Side-chain changes in a nanobody designed against a sponge cystatin

The target was cystatin-A-like isoform X1 from Dysidea avara.

Target sequence: MSGMSATAYGAWSEPKPATAETQDIAEKVKKAALEILKQEVFIEYKAIEYQDQVVAGMNFKIKVQTTPMVMIRDVGYAGIIQLDVYRNLQFEFNLTDATNLAQQPL

Starting nanobody (VHH), numbered sequentially along the chain: QVQLVESGGGLVQAGGSLRLSCAASGITSSIIFMGWYRQAPGKERELVAGIIISSGNTYYADSVKGRFTISRDNAKNTVYLQMNSLKPEDTAVYYCAALDRRRLLGGYWGQGTQVTVSS

Predicted structure:
């Protein structure tokens, strides 16, 4: 296949609640996400919402709630990360980026 | 739920032609891509040709460019693969697949149709 996923054939969807399938995608790319974010482990790793975009395949933005190991003034914080994932036309999932979006009080 | 039915496979001499059909039925409103994949014995399944439903853009494997043509009948949710100048290395089971925006982990697949090209 020539012509990789960079060409968008549609707009990003509105945010949608995560499903069990969303969680499965997040699990497939979890090791790569730990590497990019320089973390050894996520205590909690729960997909909460996603957006998709039609390309040659599908792009996903997945928001994942993680439980950080950080206590600030006796308040535990949960992290929100974004996974940018590309599913090609061979049904292979690749993490293209992972970013910290926010930390929220537990 | 989507069902895919392929037809048109068979045995053909090298240099010959075949036309495959794939009809989609059921709830098809969220299908974003339809295409043909093939799998030869001992090899992994590979994409041969496909169409992005919203744009009509087509994709072809390098090994089939110029020889195979995919087309779609919008009214019937049917895609066709015209295979010309067939070679023995085109021998495989050909599967129709549909990608549905609501099914994130995989697509819908047909049962497959055998294409055999004799030298």
């Amino acid at each position: 296949m020539s012509g990789m996923s960079a060409t968008a054939y549609g707009a990003w969807s509105e945010p949608k609640p995560a499903t069990a399938e969303t969680q499965d995608i997040a699990e497939k790319v979890k090791k790569a996400a730990l590497e990019i974010l320089k973390q050894e482990v996520f205590i909690e790793y729960k997909a909460i919402e996603y957006q998709d975009q039609v390309v040659a395949g599908m792009n996903f933005k997945i928001k994942v709630q993680t439980t950080p190991m950080v206590m600030i003034r006796d308040v535990g914080y949960a992290g929100i990360i974004q996974l940018d994932v590309y599913r090609n036309l061979q049904f292979e999932f690749n993490l293209t980026d992972a970013t910290n979006l926010a930390q929220q009080p537990l | 739920q989507v069902q895919l039915v392929e037809s048109g496979g068979g045995l053909v001499q090298a240099g010959g032609s075949l036309r495959l059909s794939c009809a989609a039925s059921g709830i098809t409103s969220s299908i974003i891509f339809m295409g043909w994949y093939r799998q030869a014995p001992g090899k992994e399944r590979e994409l041969v040709a496909g169409i992005i439903i919203s744009s009509g853009n087509t994709y072809y494997a390098d090994s089939v460019k110029g020889r195979f043509t995919i087309s779609r009948d919008n009214a019937k949710n049917t895609v066709y693969l015209q295979m010309n100048s067939l070679k023995p290395e085109d021998t495989a089971v050909y599967y129709c697949a549909a990608l549905d925006r609501r099914r994130l982990l995989g697509g819908y697949w047909g049962q497959g149709t055998q294409v055999t090209v004799s030298s």

All structures and binding outcomes below were computed, and no affinity was measured.

(1) The change R103K, in the nanobody's CDR3, was predicted to be helpful. Arg103 had only grazed the target's Glu21 and Arg87, whereas Lys103 formed a backbone hydrogen bond to Arg87. Because that bond used the main chain, lysine may have acted indirectly, letting the loop settle a little differently while keeping its positive charge. This mutant became the template for the next change.

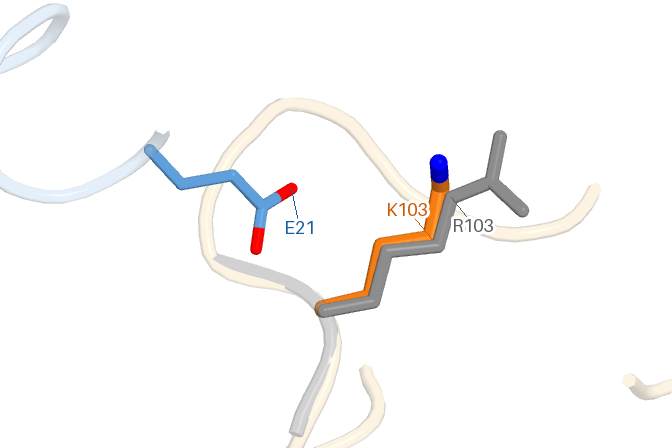
R103K beside the target's Glu21, with the old side chain in gray, the new one in orange and target residues in blue. In every panel, a dashed line is a polar contact in that particular model; only those that persist from model to model count as bonds in the text.

(2) With I52T, in CDR2, computed binding went down sharply. Ile52 had rested against Tyr9, a loop residue of the target, and the mutant could not be placed reliably on the target. Threonine is branched like isoleucine but smaller and more polar, so it probably offered the aromatic ring too little hydrophobic surface. The template kept Ile52.

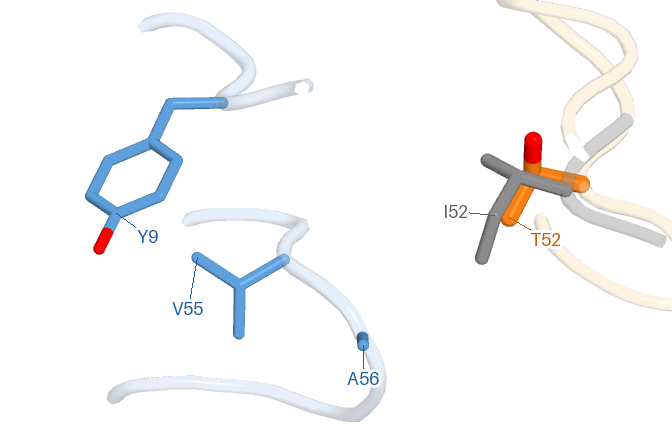
I52T with the target's Tyr9, Val55 and Ala56.

(3) The CDR3 mutant L104F ranked far worse than the template. Leu104 had nestled among the target's helix residues Glu21 and Ile25 and strand residues Tyr50 and Phe60, while its backbone hydrogen-bonded to Glu21 and Arg87. No dependable binding mode emerged with phenylalanine. The ring preserved hydrophobicity, which suggested that its size or flat shape was unsuited to the space between helix and sheet.

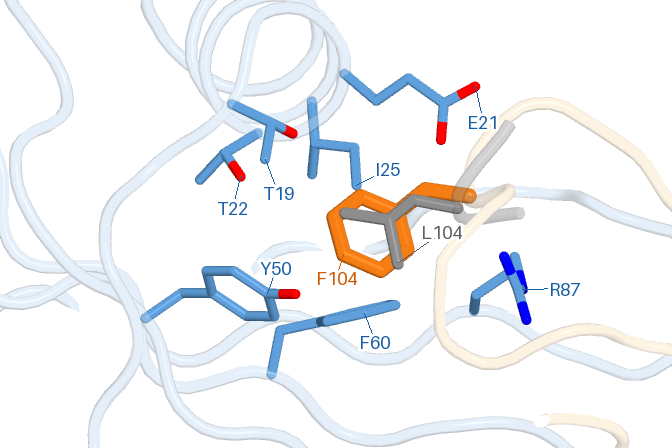
L104F among the target's Glu21, Ile25, Tyr50, Phe60 and Arg87.

(4) I32A, in CDR1, had a strongly negative predicted effect. Ile32 had covered Val54 and Met58, nonpolar strand residues of the target, and with alanine the arrangement of the complex became uncertain. A methyl group presumably could not reach far enough to shield this patch from water. Ile32 was retained.

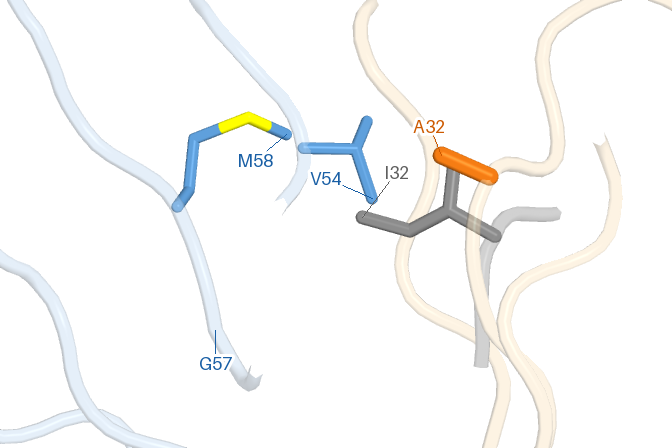
I32A with the target's Val54, Gly57 and Met58.

(5) Changing CDR3 by K103V was predicted to be very harmful. Lys103 had contributed a backbone hydrogen bond to the target's Arg87, and the valine mutant gave no trustworthy complex. Loss of that bond alone was an unlikely explanation, since the starting design had also lacked it. Valine may instead have strained the loop by branching close to the backbone, or removed a positive charge useful near the target's Glu21.

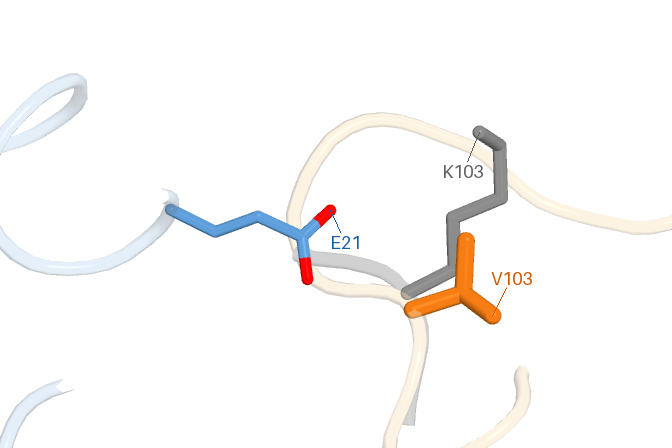
K103V beside the target's Glu21.

(6) Computed binding fell steeply with L99K, near the start of CDR3. Leu99 had lain against the target's Phe91, while the mutant's position on the target was left unresolved. The target's Arg87 was nearby, so a long, positively charged lysine could have been repelled by it. The template was unchanged.

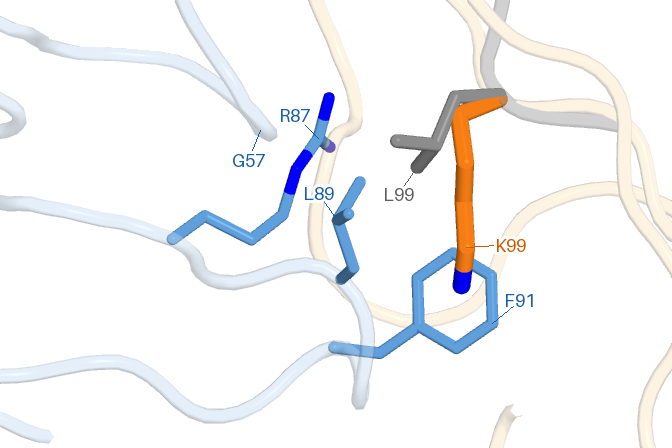
L99K, overlaid on the template's pose, with the target's Arg87, Leu89 and Phe91.

(7) L105F, also in CDR3, ranked much worse. In the template, Leu105 lay along the target helix at Glu21, Asp24 and Ile25, reached Phe93 on a strand, and made a backbone hydrogen bond to Glu21. With phenylalanine, the nanobody could not be docked with any certainty. The larger, rigid ring may have crowded the helix and displaced the neighbouring main chain.

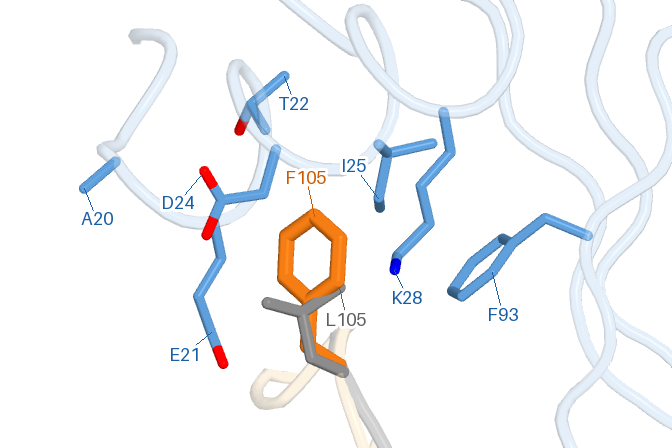
L105F, overlaid on the template's pose, with the target's Glu21, Asp24, Ile25 and Phe93.

(8) The predicted effect of L104S was strongly negative. It removed the CDR3 leucine that had occupied the space lined by the target's Ile25, Tyr50 and Phe60, and no convincing complex remained. Serine could in principle make the same backbone hydrogen bonds, but its small polar side chain would leave that space largely empty. Together with L104F, this pointed to a need for a close hydrophobic fit.

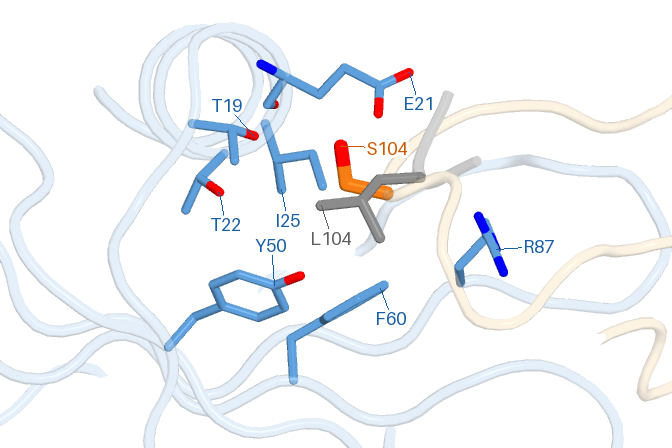
L104S, overlaid on the template's pose, with the target's Glu21, Ile25, Tyr50, Phe60 and Arg87.

(9) For I52Y, in CDR2, computed binding again went far down. The contact between Ile52 and the target's Tyr9 gave way to an ill-defined interface. Although aromatic rings can stack, there may have been too little room for another tyrosine here. With threonine also disfavored, the position seemed to need a nonpolar side chain of moderate size.

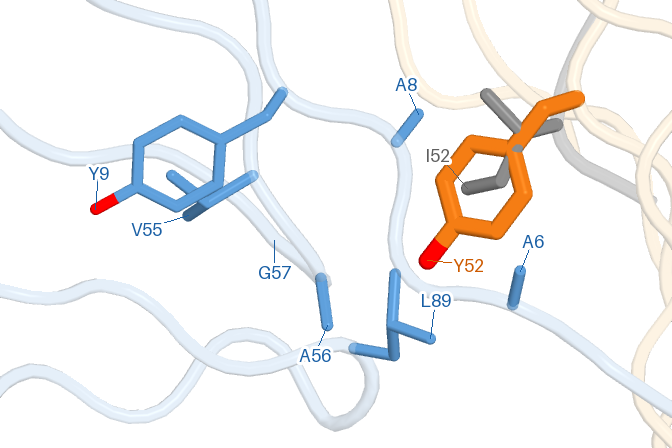
I52Y with the target's Tyr9, Val55, Ala56 and Leu89.

(10) The CDR3 change L105S was predicted to be severely harmful. Leu105 had bridged the target's helix and Phe93, and the serine mutant found no reliable placement. Serine was probably too short and polar to cover Ile25 and the nonpolar parts of the target's Glu21 and Asp24. Leucine was thus preferred to both a larger and a smaller residue, and it stayed.

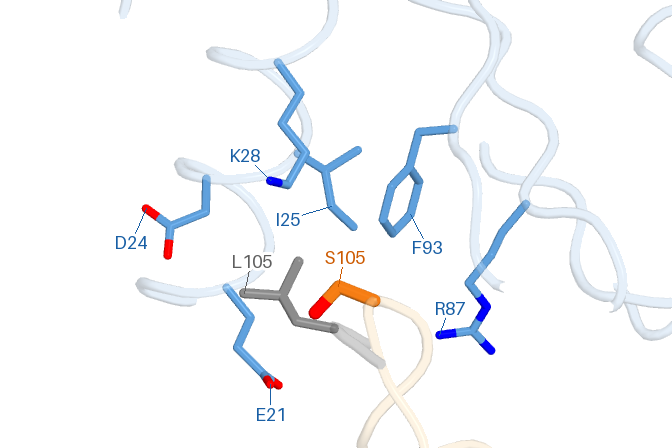
L105S, overlaid on the template's pose, with the target's Glu21, Asp24, Ile25 and Phe93.

(11) G107P, toward the end of CDR3, ranked better than the template. Gly107 had only brushed the target's Phe91, whereas the proline ring sat against it. Elsewhere, the nanobody lost the Lys103 backbone hydrogen bond to Arg87, the Leu105 contact with Phe93 and the Trp109 contact with Phe91. The new packing, perhaps with a stiffer loop, apparently outweighed those losses. The template now carried R103K and G107P.

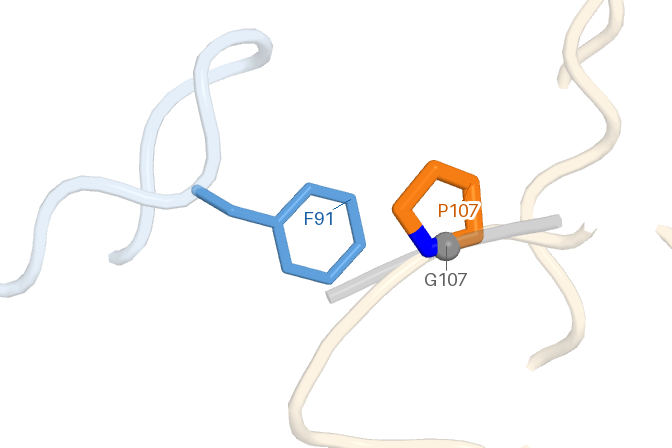
G107P beside the target's Phe91.

(12) The CDR2 change S54G was predicted to be harmless, with computed binding about level. Ser54 had made only glancing contact with the target's Tyr9, and glycine made no persistent contact at all. This side chain evidently contributed little at the edge of the interface. The change offered no gain and was not carried forward.

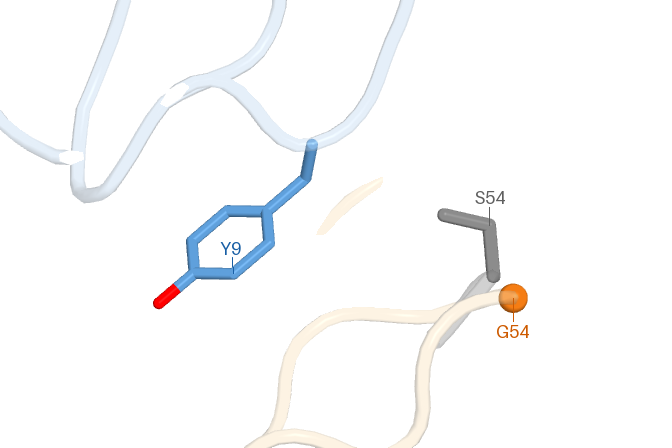
S54G beside the target's Tyr9.

(13) With Y59R, in CDR2, the predicted effect was large and negative. Tyr59 had hydrogen-bonded to the target's Tyr9 and leaned on Ala56, while arginine merely skimmed Ala56 and Leu89. New contacts appeared near the target's N-terminus: a main-chain hydrogen bond from the nanobody's Ser29 to Ser5, and packing of its Ile53 against Met4. These did not compensate, which suggested that the tyrosine's ring and hydroxyl suited these target loops better than a flexible, charged chain.

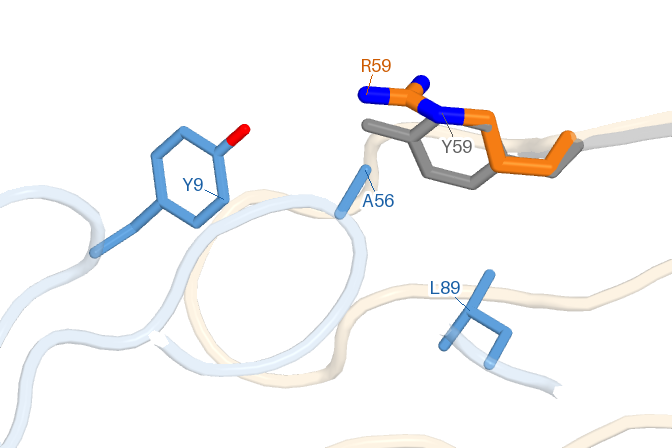
Y59R with the target's Tyr9, Ala56 and Leu89.

(14) L104Q ranked far below the template. The CDR3 leucine's contacts with the target's Glu21, Ile25, Tyr50 and Phe60 were replaced by no well-defined interface. Glutamine is fairly close to leucine in size, but its amide would be costly to bury among nonpolar groups. Across the replacements at this position, both shape and hydrophobicity appeared to matter.

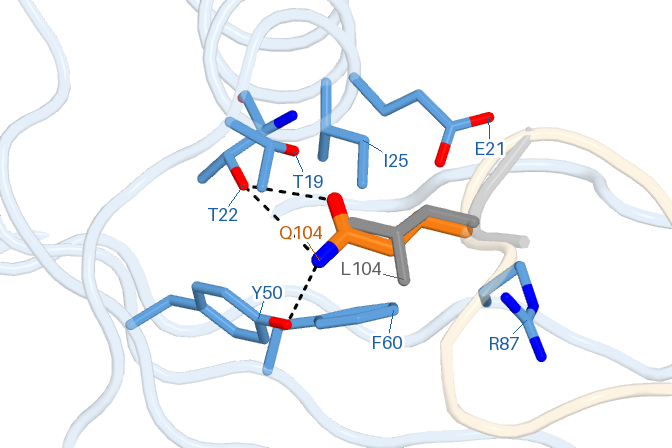
L104Q among the target's Glu21, Ile25, Tyr50, Phe60 and Arg87.

(15) Computed binding dropped markedly with R101I, in CDR3. Arg101 had lain against the target's strand residue Asp52, forming a salt bridge with it and a hydrogen bond to its backbone. The isoleucine mutant could not be positioned with confidence. Although the change removed a like charge from near the target's Lys16, the polar bonds to Asp52 seemed to be worth much more, and Arg101 was kept.

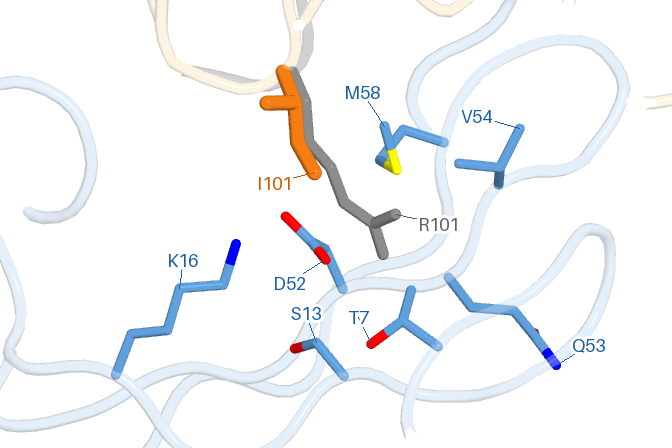
R101I, overlaid on the template's pose, with the target's Lys16, Asp52, Val54 and Met58.

(16) K103R, which restored the original CDR3 residue, had an essentially neutral predicted effect. Lys103 now lightly touched the target's Glu21, Arg87 and Phe91, and arginine was similarly loose against Glu21 and Arg87. Lysine's earlier advantage may have faded because its backbone hydrogen bond had disappeared with G107P. The template retained Lys103.

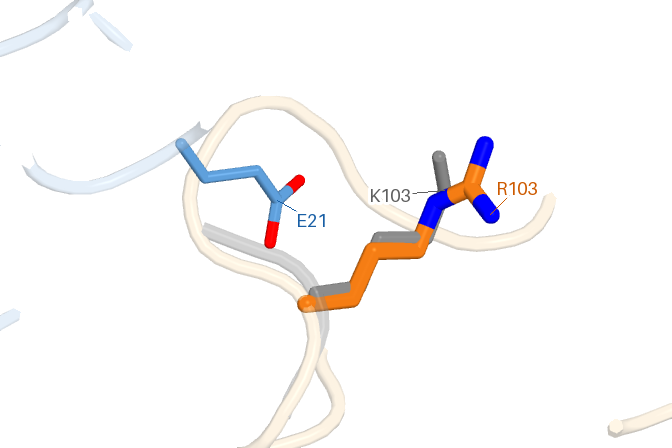
K103R beside the target's Glu21.

(17) The CDR3 mutant G106M ranked worse. Methionine, like glycine, made only marginal contact with the target's Phe91, so the added bulk bought no useful packing. The hydrogen bond from the nanobody's Tyr59 to the target's Tyr9 was also lost. The local contacts did not explain that distant loss, though replacing glycine may have shifted the loop and the pose with it. Gly106 remained.

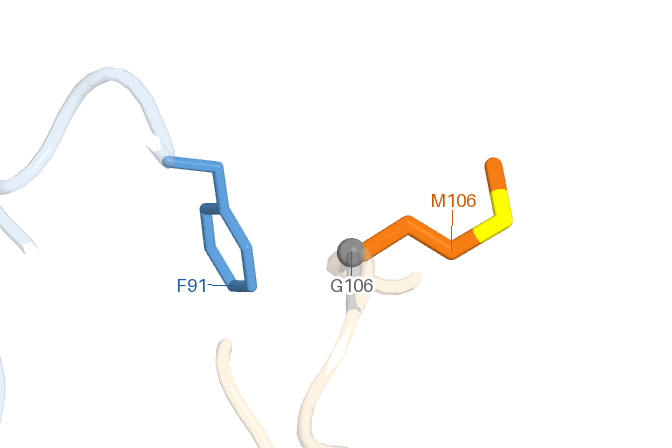
G106M beside the target's Phe91.

(18) With L99D, in CDR3, computed binding went up. Aspartate kept the contact that leucine had made with the target's Phe91 and added a salt bridge to Arg87. The nanobody's framework residues Tyr37 and Trp109 also regained packing against Phe91. Set beside L99K, this suggested that charge was decisive here, with a short acidic side chain complementing the arginine that a lysine would repel. L99D joined R103K and G107P in the template.

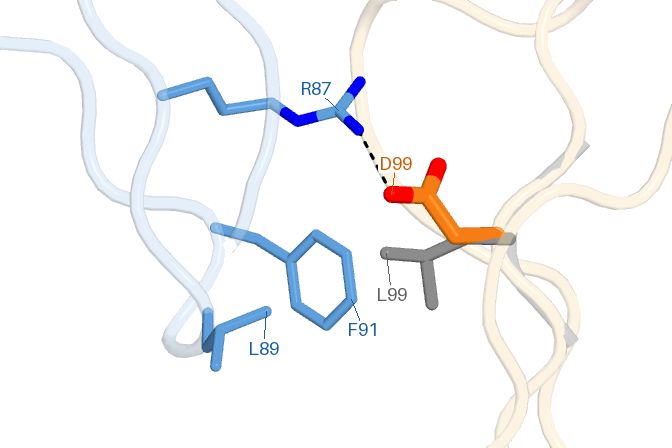
L99D with the target's Arg87, Leu89 and Phe91.

(19) K103R, made this time in the presence of Asp99, ranked about the same as the template. Both lysine and arginine stayed at the fringe of the target's Glu21 and Arg87. The two long, basic residues again appeared interchangeable at this CDR3 position, and Lys103 was left in place.

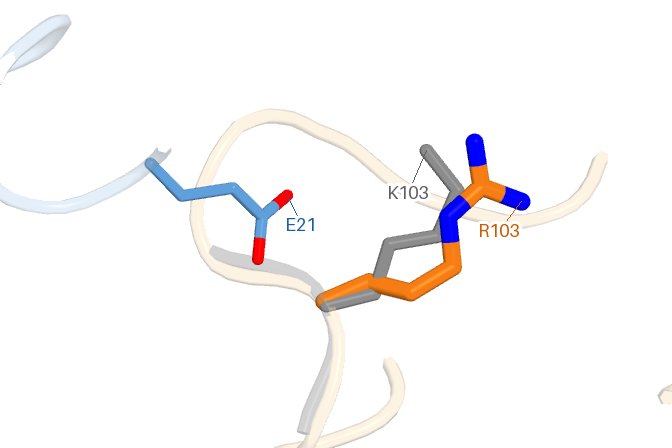
K103R next to the target's Glu21.

The best design overall was mutant 18, carrying L99D, R103K and G107P. It ranked far better than the starting nanobody, and its interface was predicted with confidence.

Final sequence: QVQLVESGGGLVQAGGSLRLSCAASGITSSIIFMGWYRQAPGKERELVAGIIISSGNTYYADSVKGRFTISRDNAKNTVYLQMNSLKPEDTAVYYCAADDRRKLLGPYWGQGTQVTVSS

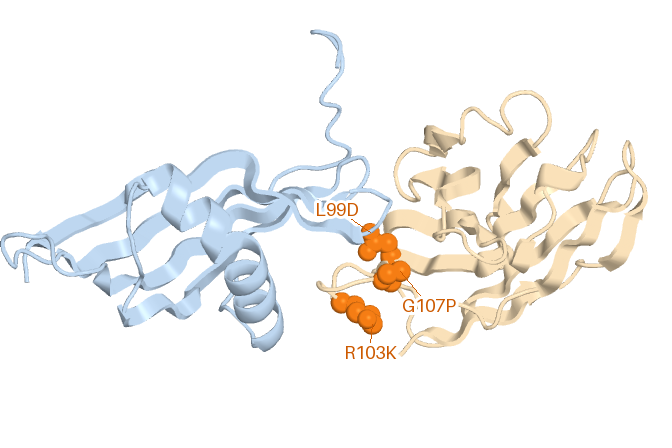
The whole final complex, with the target in pale blue, the nanobody in pale orange and the side chains that differ from the start as orange spheres.

The predictions favored a binder that met this target with closely fitted aliphatic side chains and well-placed charges. In CDR3, they favored leucine at 104, between the target's helix and its Tyr50 and Phe60, and leucine at 105 along the helix. Arg101 paired with the target's Asp52, and an aspartate at 99 with its Arg87. Proline at 107 added packing against the target's Phe91, while position 103 accepted lysine or arginine.

Outside CDR3, the predictions favored Ile32 over the target's Val54 and Met58, and Ile52 and Tyr59 at its Tyr9. The nanobody's Phe33, Tyr37, Leu47, Ser55, Asn57 and Trp109 also made contacts but were not varied, and position 54 tolerated glycine. The changes to avoid, by these calculations, were aromatic or polar replacements at 52, 104 and 105, truncation at 32, positive charge at 59 or 99, loss of the arginine at 101, valine at 103 and methionine in place of Gly106.